# Designing a minibinder against a zinc ribbon protein

Our target is a bacterial zinc ribbon domain-containing protein.

Target sequence: MMIKCDRCGHEGDGEEFRVIGNVMCCGPLVFRACPSCGNPVICDRQEMREEVENTARDISRRIEAAIQCGDASQARELLKDLSFLNQCLNLDAISDYVREKKREINRLERASASS

Starting binder: GARRMLRKMKEFYEKARRGGGASPDERERAFREMARFAAQNPSFKNLAPLFFVGRRKVRSSREEAIELLRELIPIFEEVIKENQ

Predicted starting complex, target first:
């Protein structure tokens, strides 16, 4: 099994990457440490990807609800969370969504301040 | 830093597992803080998605979120050790 560190680029056999723990409640996920820089590495697993995508969808639903309720502060905090999560997913659709909603939240804040 | 965040994680875990400890809002705020810390620190970035998953799970199952935190704490601790 070949593993590549996504931080420093070190590539090697999986046995070089010491197991540092397991997460079972999101499927079996094994975390290993890069022998060069210590970065926690996980092989791409469908179970983790699905859980993370479900979380992104949940955050999106909560953003929509906050905007509908006029709660720009909560919508903005949730949008920051989605942006952080997308740093791991790197999906253009989410980046576009974040950009669009940022403009919508800004409009909501301006409407509230002028009233 | 990282050691302060680890102490907060351990303290929150102990409070939450003993029952009657943290409100749903307190639990969500704790996971949000953990997720944002991990996402903003390169050494912990790959753990951040699981803290966001835990934040979502807090609303549907307190027990699953707490169990996820229990599993993440020793990993977080090992990352600190790897970066000493």

Every structure and binding effect here comes from computation rather than measurement.

## S43N+F52L

With S43N+F52L introduced, predicted affinity falls sharply. Binder loop residue 43 still hydrogen-bonds to target R7, and the smaller leucine in helix 3 still meets target D81, F84 and L85. Elsewhere, binder Q40, L50 and L68 lose some packing, though that hardly explains so large a drop. The starting design remains our baseline.

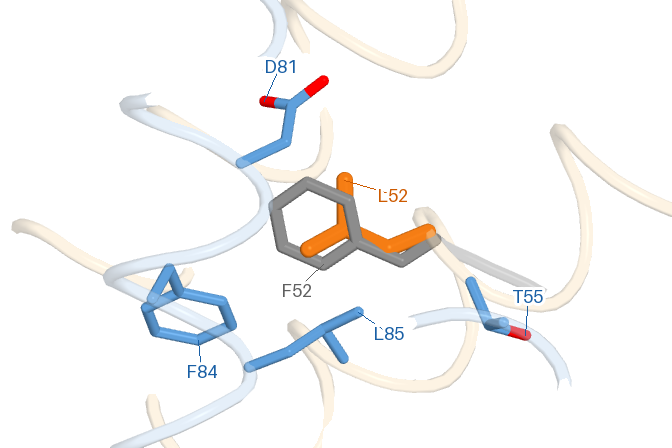
F52L, with the old side chain gray, the new one orange, and target T55, D81, F84 and L85 blue. Dashes in these pictures mark polar contacts in a single prediction; the description keeps to bonds found in a majority of the models.

## S43N+V79T

For S43N+V79T, the predicted effect on binding is favorable. N43 keeps its hydrogen bond to target R7. In helix 4, threonine, a polar near-match for valine's shape, still rests on target P40, which binder L47 now reaches too. That extra packing may help, but we cannot credit either swap alone. Both go into the baseline.

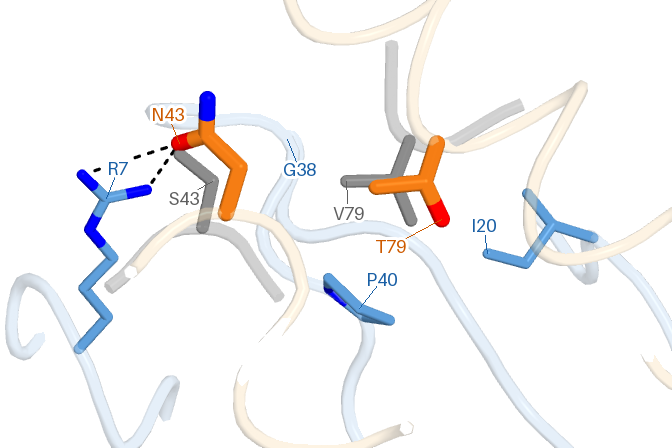
V79T and S43N, with target R7, I20, G38 and P40.

## F52L+K57F

We would expect F52L+K57F to bind far more weakly than the baseline. Both swaps lie in helix 3, where L52 keeps target F84 and L85 but leaves D81. K57 had a salt bridge to target E51, whereas phenylalanine only grazes target C25. Losing that charge pair is a plausible cost.

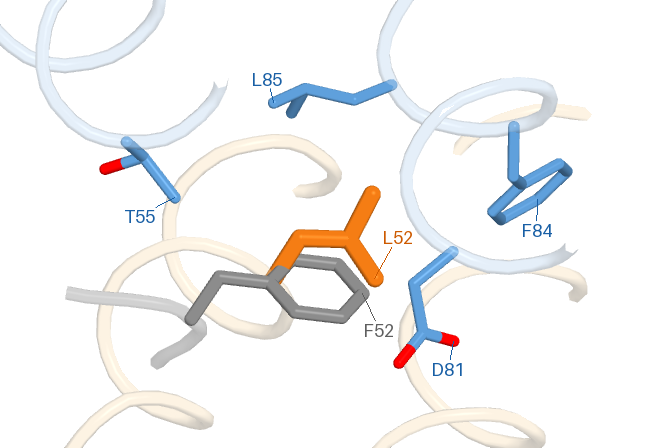
F52L beside target T55, D81, F84 and L85.

## P49I+L72Y

Built into the baseline, P49I+L72Y greatly loosens predicted binding. In helix 3, isoleucine trades proline's contact with target F84 for F31, M48 and V52, keeping C88. In helix 4, tyrosine settles against target V23, which leucine only brushed. Yet binder L50 loses target L29 and M48, so the added bulk may displace existing packing.

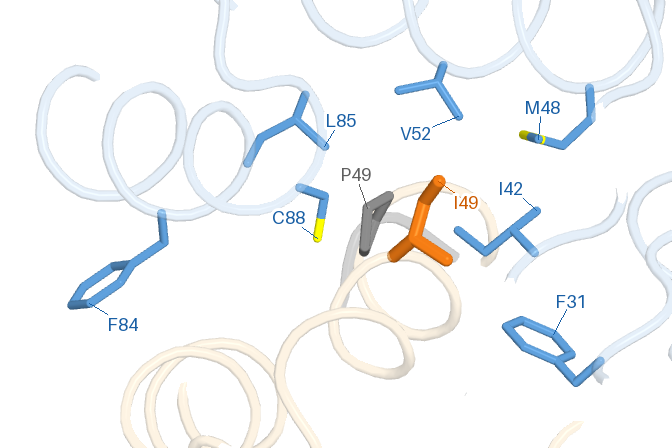
P49I among target F31, M48, V52, F84 and C88.

## L50F+F52L

L50F+F52L renders the binder much less potent in the prediction, and no reliable bound arrangement emerges. In the baseline, helix 3 sets L50 among target V23, L29, F31 and M48. An aromatic ring may overfill that hydrophobic pocket, though we cannot separate this from shrinking F52.

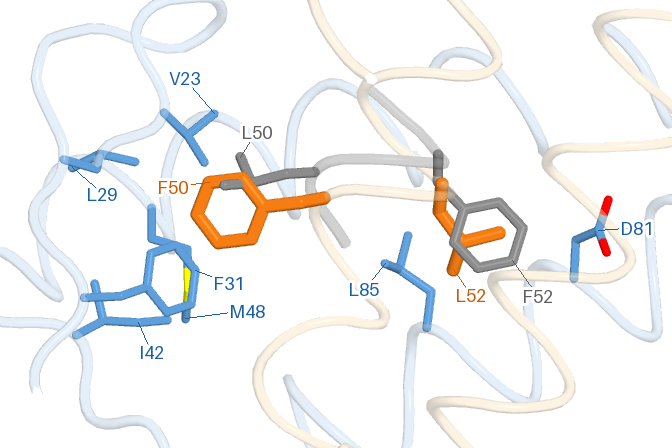
L50F and F52L, with target V23, L29, F31, M48, D81 and L85.

## R59L+L68I

Against the baseline, R59L+L68I ranks far lower for predicted binding. R59, in helix 3, paired with target D58 while sitting near the like-charged target R62. Leucine sheds that repulsion, but also every steady contact. In helix 4, I68 keeps target C25 and loses C26, perhaps because isoleucine branches closer to the backbone.

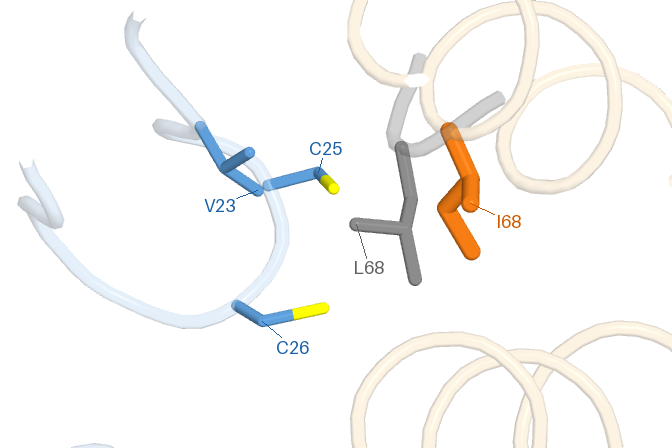
L68I near target V23, C25 and C26.

## R36N+V53L

With R36N+V53L in place, computed affinity drops steeply. From helix 2, R36 formed salt bridges with target E77 and D81; short, neutral asparagine merely skims target F84. In helix 3, residue 53 shifts from target E51 to T55. Leaving that acidic patch without its arginine looks costly.

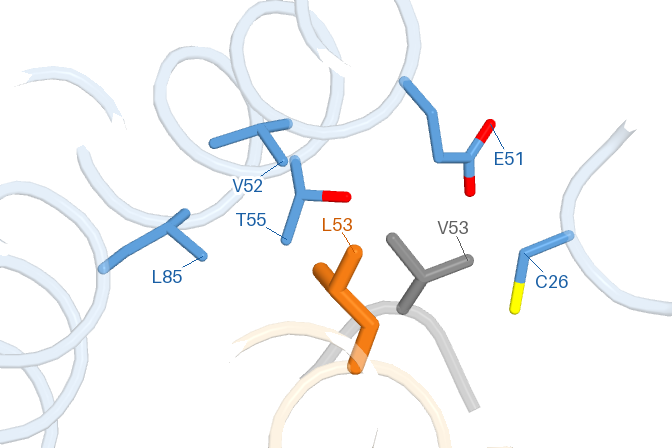
V53L near target E51, V52 and T55.

## N43Q+R56K

The modelled effect of N43Q+R56K is unfavorable. The longer glutamine loses the loop's hydrogen bond to target R7. In helix 3, lysine still lies against target T55 and D58 but gives up arginine's salt bridge to E51 and hydrogen bonds to E51 and T55. Charge alone apparently cannot replace arginine's broad hydrogen-bonding head.

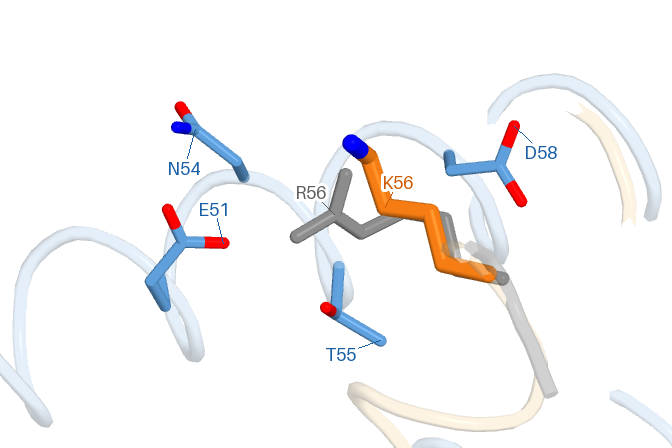
R56K with target E51, N54, T55 and D58.

## E28N+A39D

We would expect much weaker binding from E28N+A39D than from the baseline. In helix 2, residue 28 loses its salt bridge to target R62. A39 sat against target F84, a ring that aspartate scarcely touches and probably suits poorly. Binder R36 also loses its salt bridges.

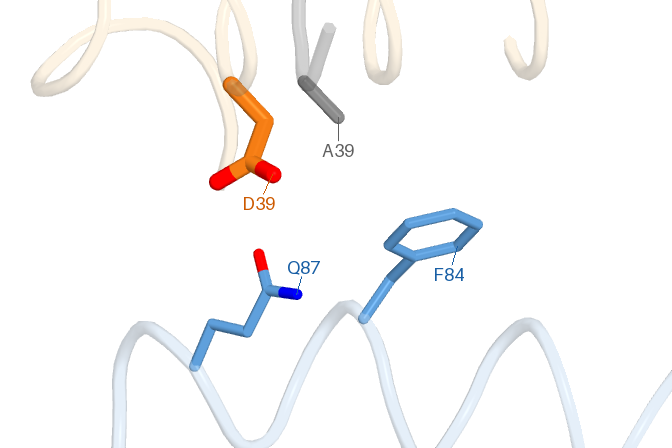
A39D beside target F84 and Q87.

## P42F+E82T

Engineered into the baseline, P42F+E82T loosens predicted binding. Phenylalanine in the binder's loop leans on target R7, which proline barely reached. In helix 4, threonine keeps target G38 but loses glutamate's contact with A33 and salt bridge to R18. The new packing seemingly does not compensate.

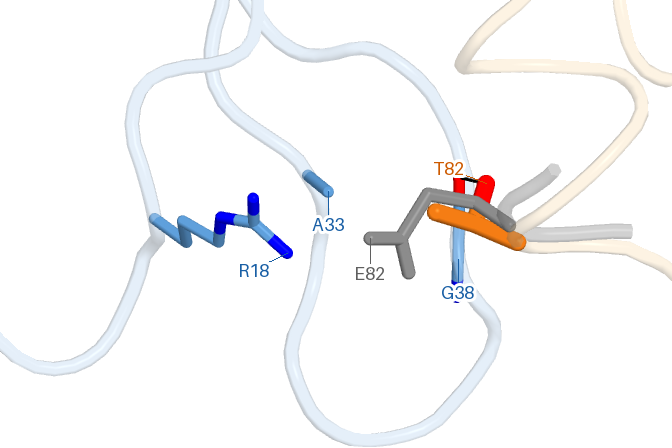
E82T with target R18, A33 and G38.

## A39L+K57S

A39L+K57S makes the binder far less potent, by prediction. Leucine in helix 2 keeps target F84 and adds Q87, while serine in helix 3 makes no lasting contact. As with K57F, the salt bridge to target E51 disappears, which strengthens our suspicion that this lysine matters.

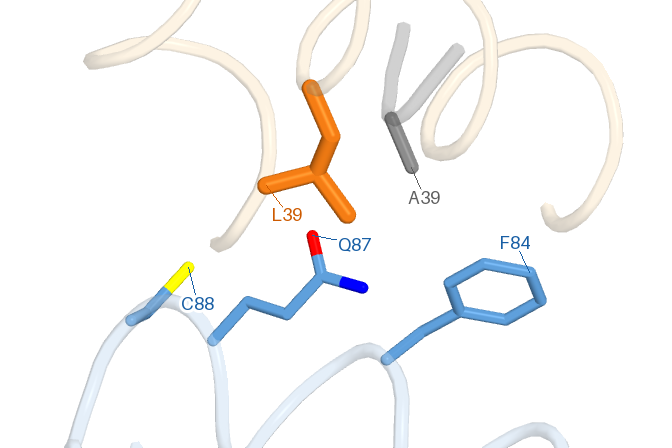
A39L near target F84, Q87 and C88.

## K45Y+P49W

Compared with the baseline, K45Y+P49W ranks far lower in computed binding. In helix 3, tyrosine hydrogen-bonds to the backbone of target Q87 and C88, and tryptophan reaches target M48 and V52. However, both positions leave target F84, and binder R36 and R56 lose polar contacts. Again, bulk at 49 may disturb the fit.

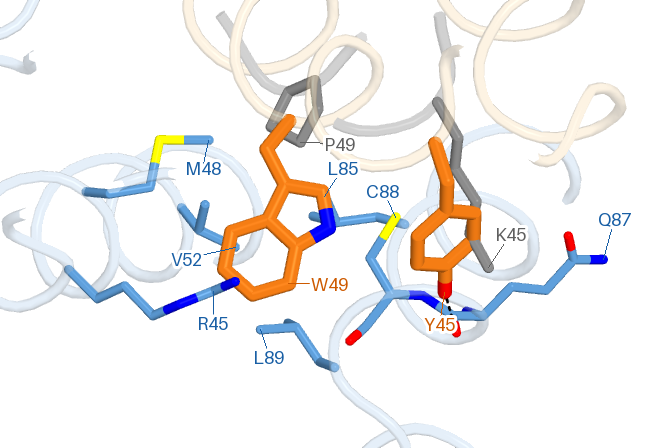
P49W and K45Y, with target M48, V52, Q87 and C88.

## R56V+E71M

With R56V+E71M introduced, predicted affinity plunges, leaving no trustworthy model of the complex. Valine cannot reproduce R56's polar network with target E51 and T55. In helix 4, methionine cannot replace E71's hydrogen bonds to the backbone of target M24 and C25. Either loss could be responsible.

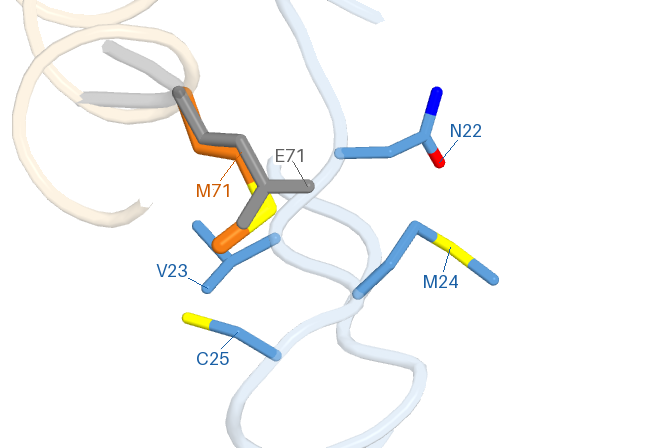
E71M laid onto the earlier design's pose, near target V23, M24 and C25.

## F52R+T79M

For F52R+T79M, the computed effect is strongly unfavorable, and the binder's placement is uncertain. Arginine brings charge to where helix 3 met the hydrophobic target F84 and L85, even if D81 is nearby. Methionine lengthens the side chain facing target P40. Either might spoil the fit.

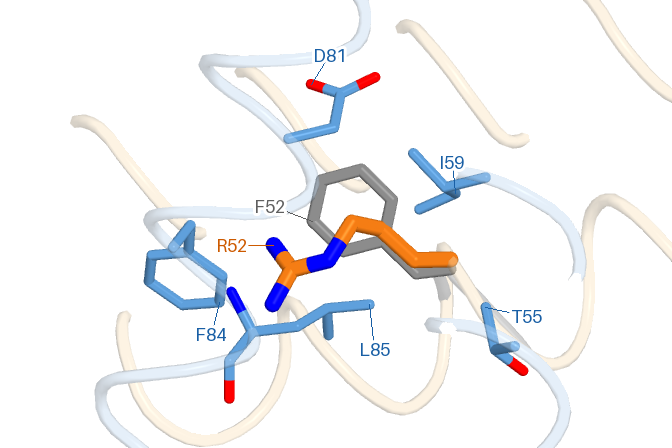
F52R laid onto the earlier design's pose, near target D81, F84 and L85.

## F52L+V53I

We would expect F52L+V53I to bind more tightly than the baseline. These helix 3 neighbors keep their partners: target D81, F84 and L85 for L52, and target E51 for I53. Binder P49 gains target L85 and R36 gains a hydrogen bond to the target's E77 backbone, although L50 loses packing and R59 its salt bridge.

Every earlier design with F52L fared badly, so context seems to matter. Perhaps the slightly larger residue at 53 complements the smaller one at 52. Both swaps join the baseline.

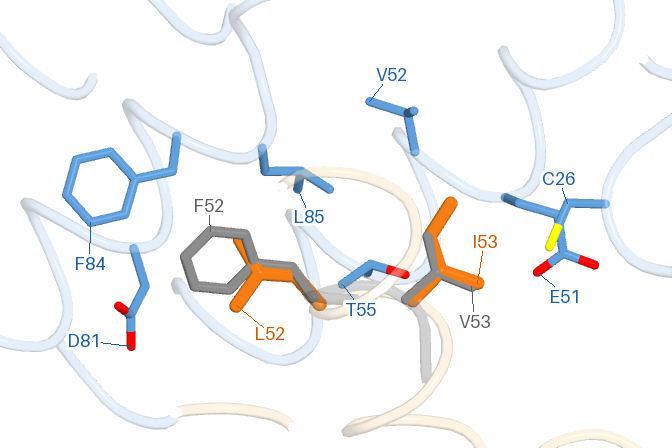
F52L and V53I, with target E51, D81, F84 and L85.

## K45R+K57F

Added to this baseline, K45R+K57F greatly weakens predicted binding. In helix 3, residue 45 leaves target Q87 and only skirts target D6 and R7. F57 finds no stable partner, so once more a large drop accompanies losing the lysine's salt bridge to target E51.

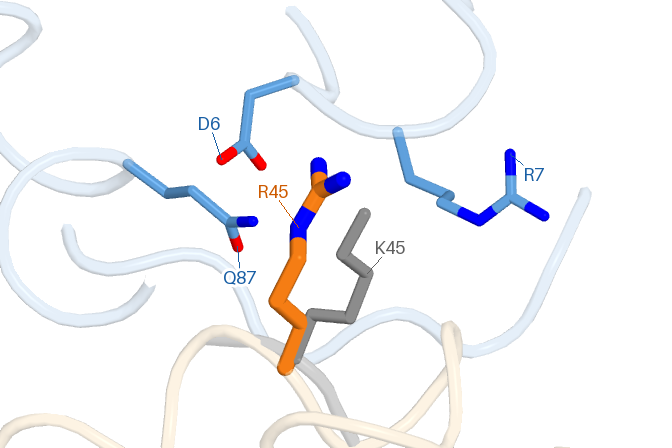
K45R with target D6, R7 and Q87.

## E64R+I66V

E64R+I66V leaves the binder much less potent in the model. In helix 4, residue 64 only grazes target C25 before and after, and 66 has no steady contact. Binder L50 loses target C26, but the contacts explain little. The charge reversal or the binder's internal packing might be involved.

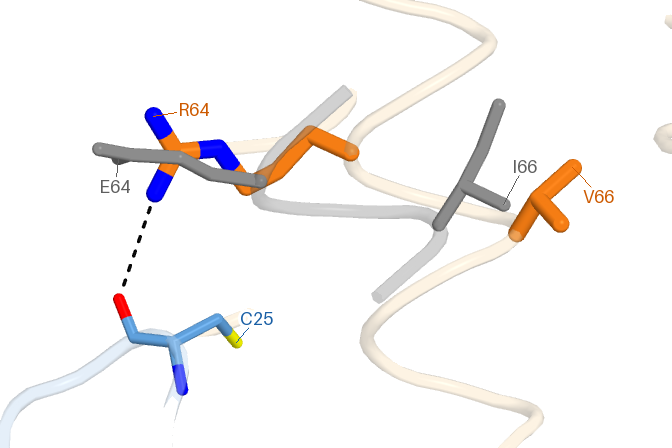
E64R and I66V, with target C25.

## The resulting design and what the target favors

Our best design carries S43N+F52L+V53I+T79 in place of the starting residues, that threonine coming from V79T. It is predicted to bind far better than the start, with a confidently modelled interface.

Final binder: GARRMLRKMKEFYEKARRGGGASPDERERAFREMARFAAQNPNFKNLAPLFLIGRRKVRSSREEAIELLRELIPIFEETIKENQ

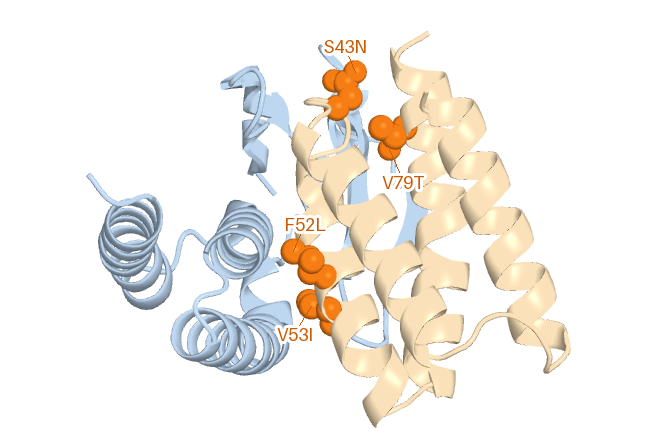
The whole final complex, target pale blue and binder pale orange, with side chains that differ from the start as orange spheres.

Because the swaps came in pairs, our lessons about single positions are inferences. The predictions favor moderately sized hydrophobic side chains along binder helix 3: proline at 49 by target C88, leucine at 50 by target F31, and leucine at 52 by target F84 and L85, provided it comes with isoleucine at 53. They also favor small A39 against target F84, L68 against target C25 and C26, and compact T79 against target P40.

Around that packing, they favor matched polar partners: binder R36 for target E77 and D81, R56 and K57 for target E51, E28 for target R62, and E82 for target R18. Binder N43 and E71 supply hydrogen bonds to target R7 and the M24 backbone, respectively.

The predictions argue against extra bulk at 49 or 50, charge at 39 or 52, and trading these polar partners for more packing. The swaps they favor are small ones, in combinations that preserve most of the existing fit.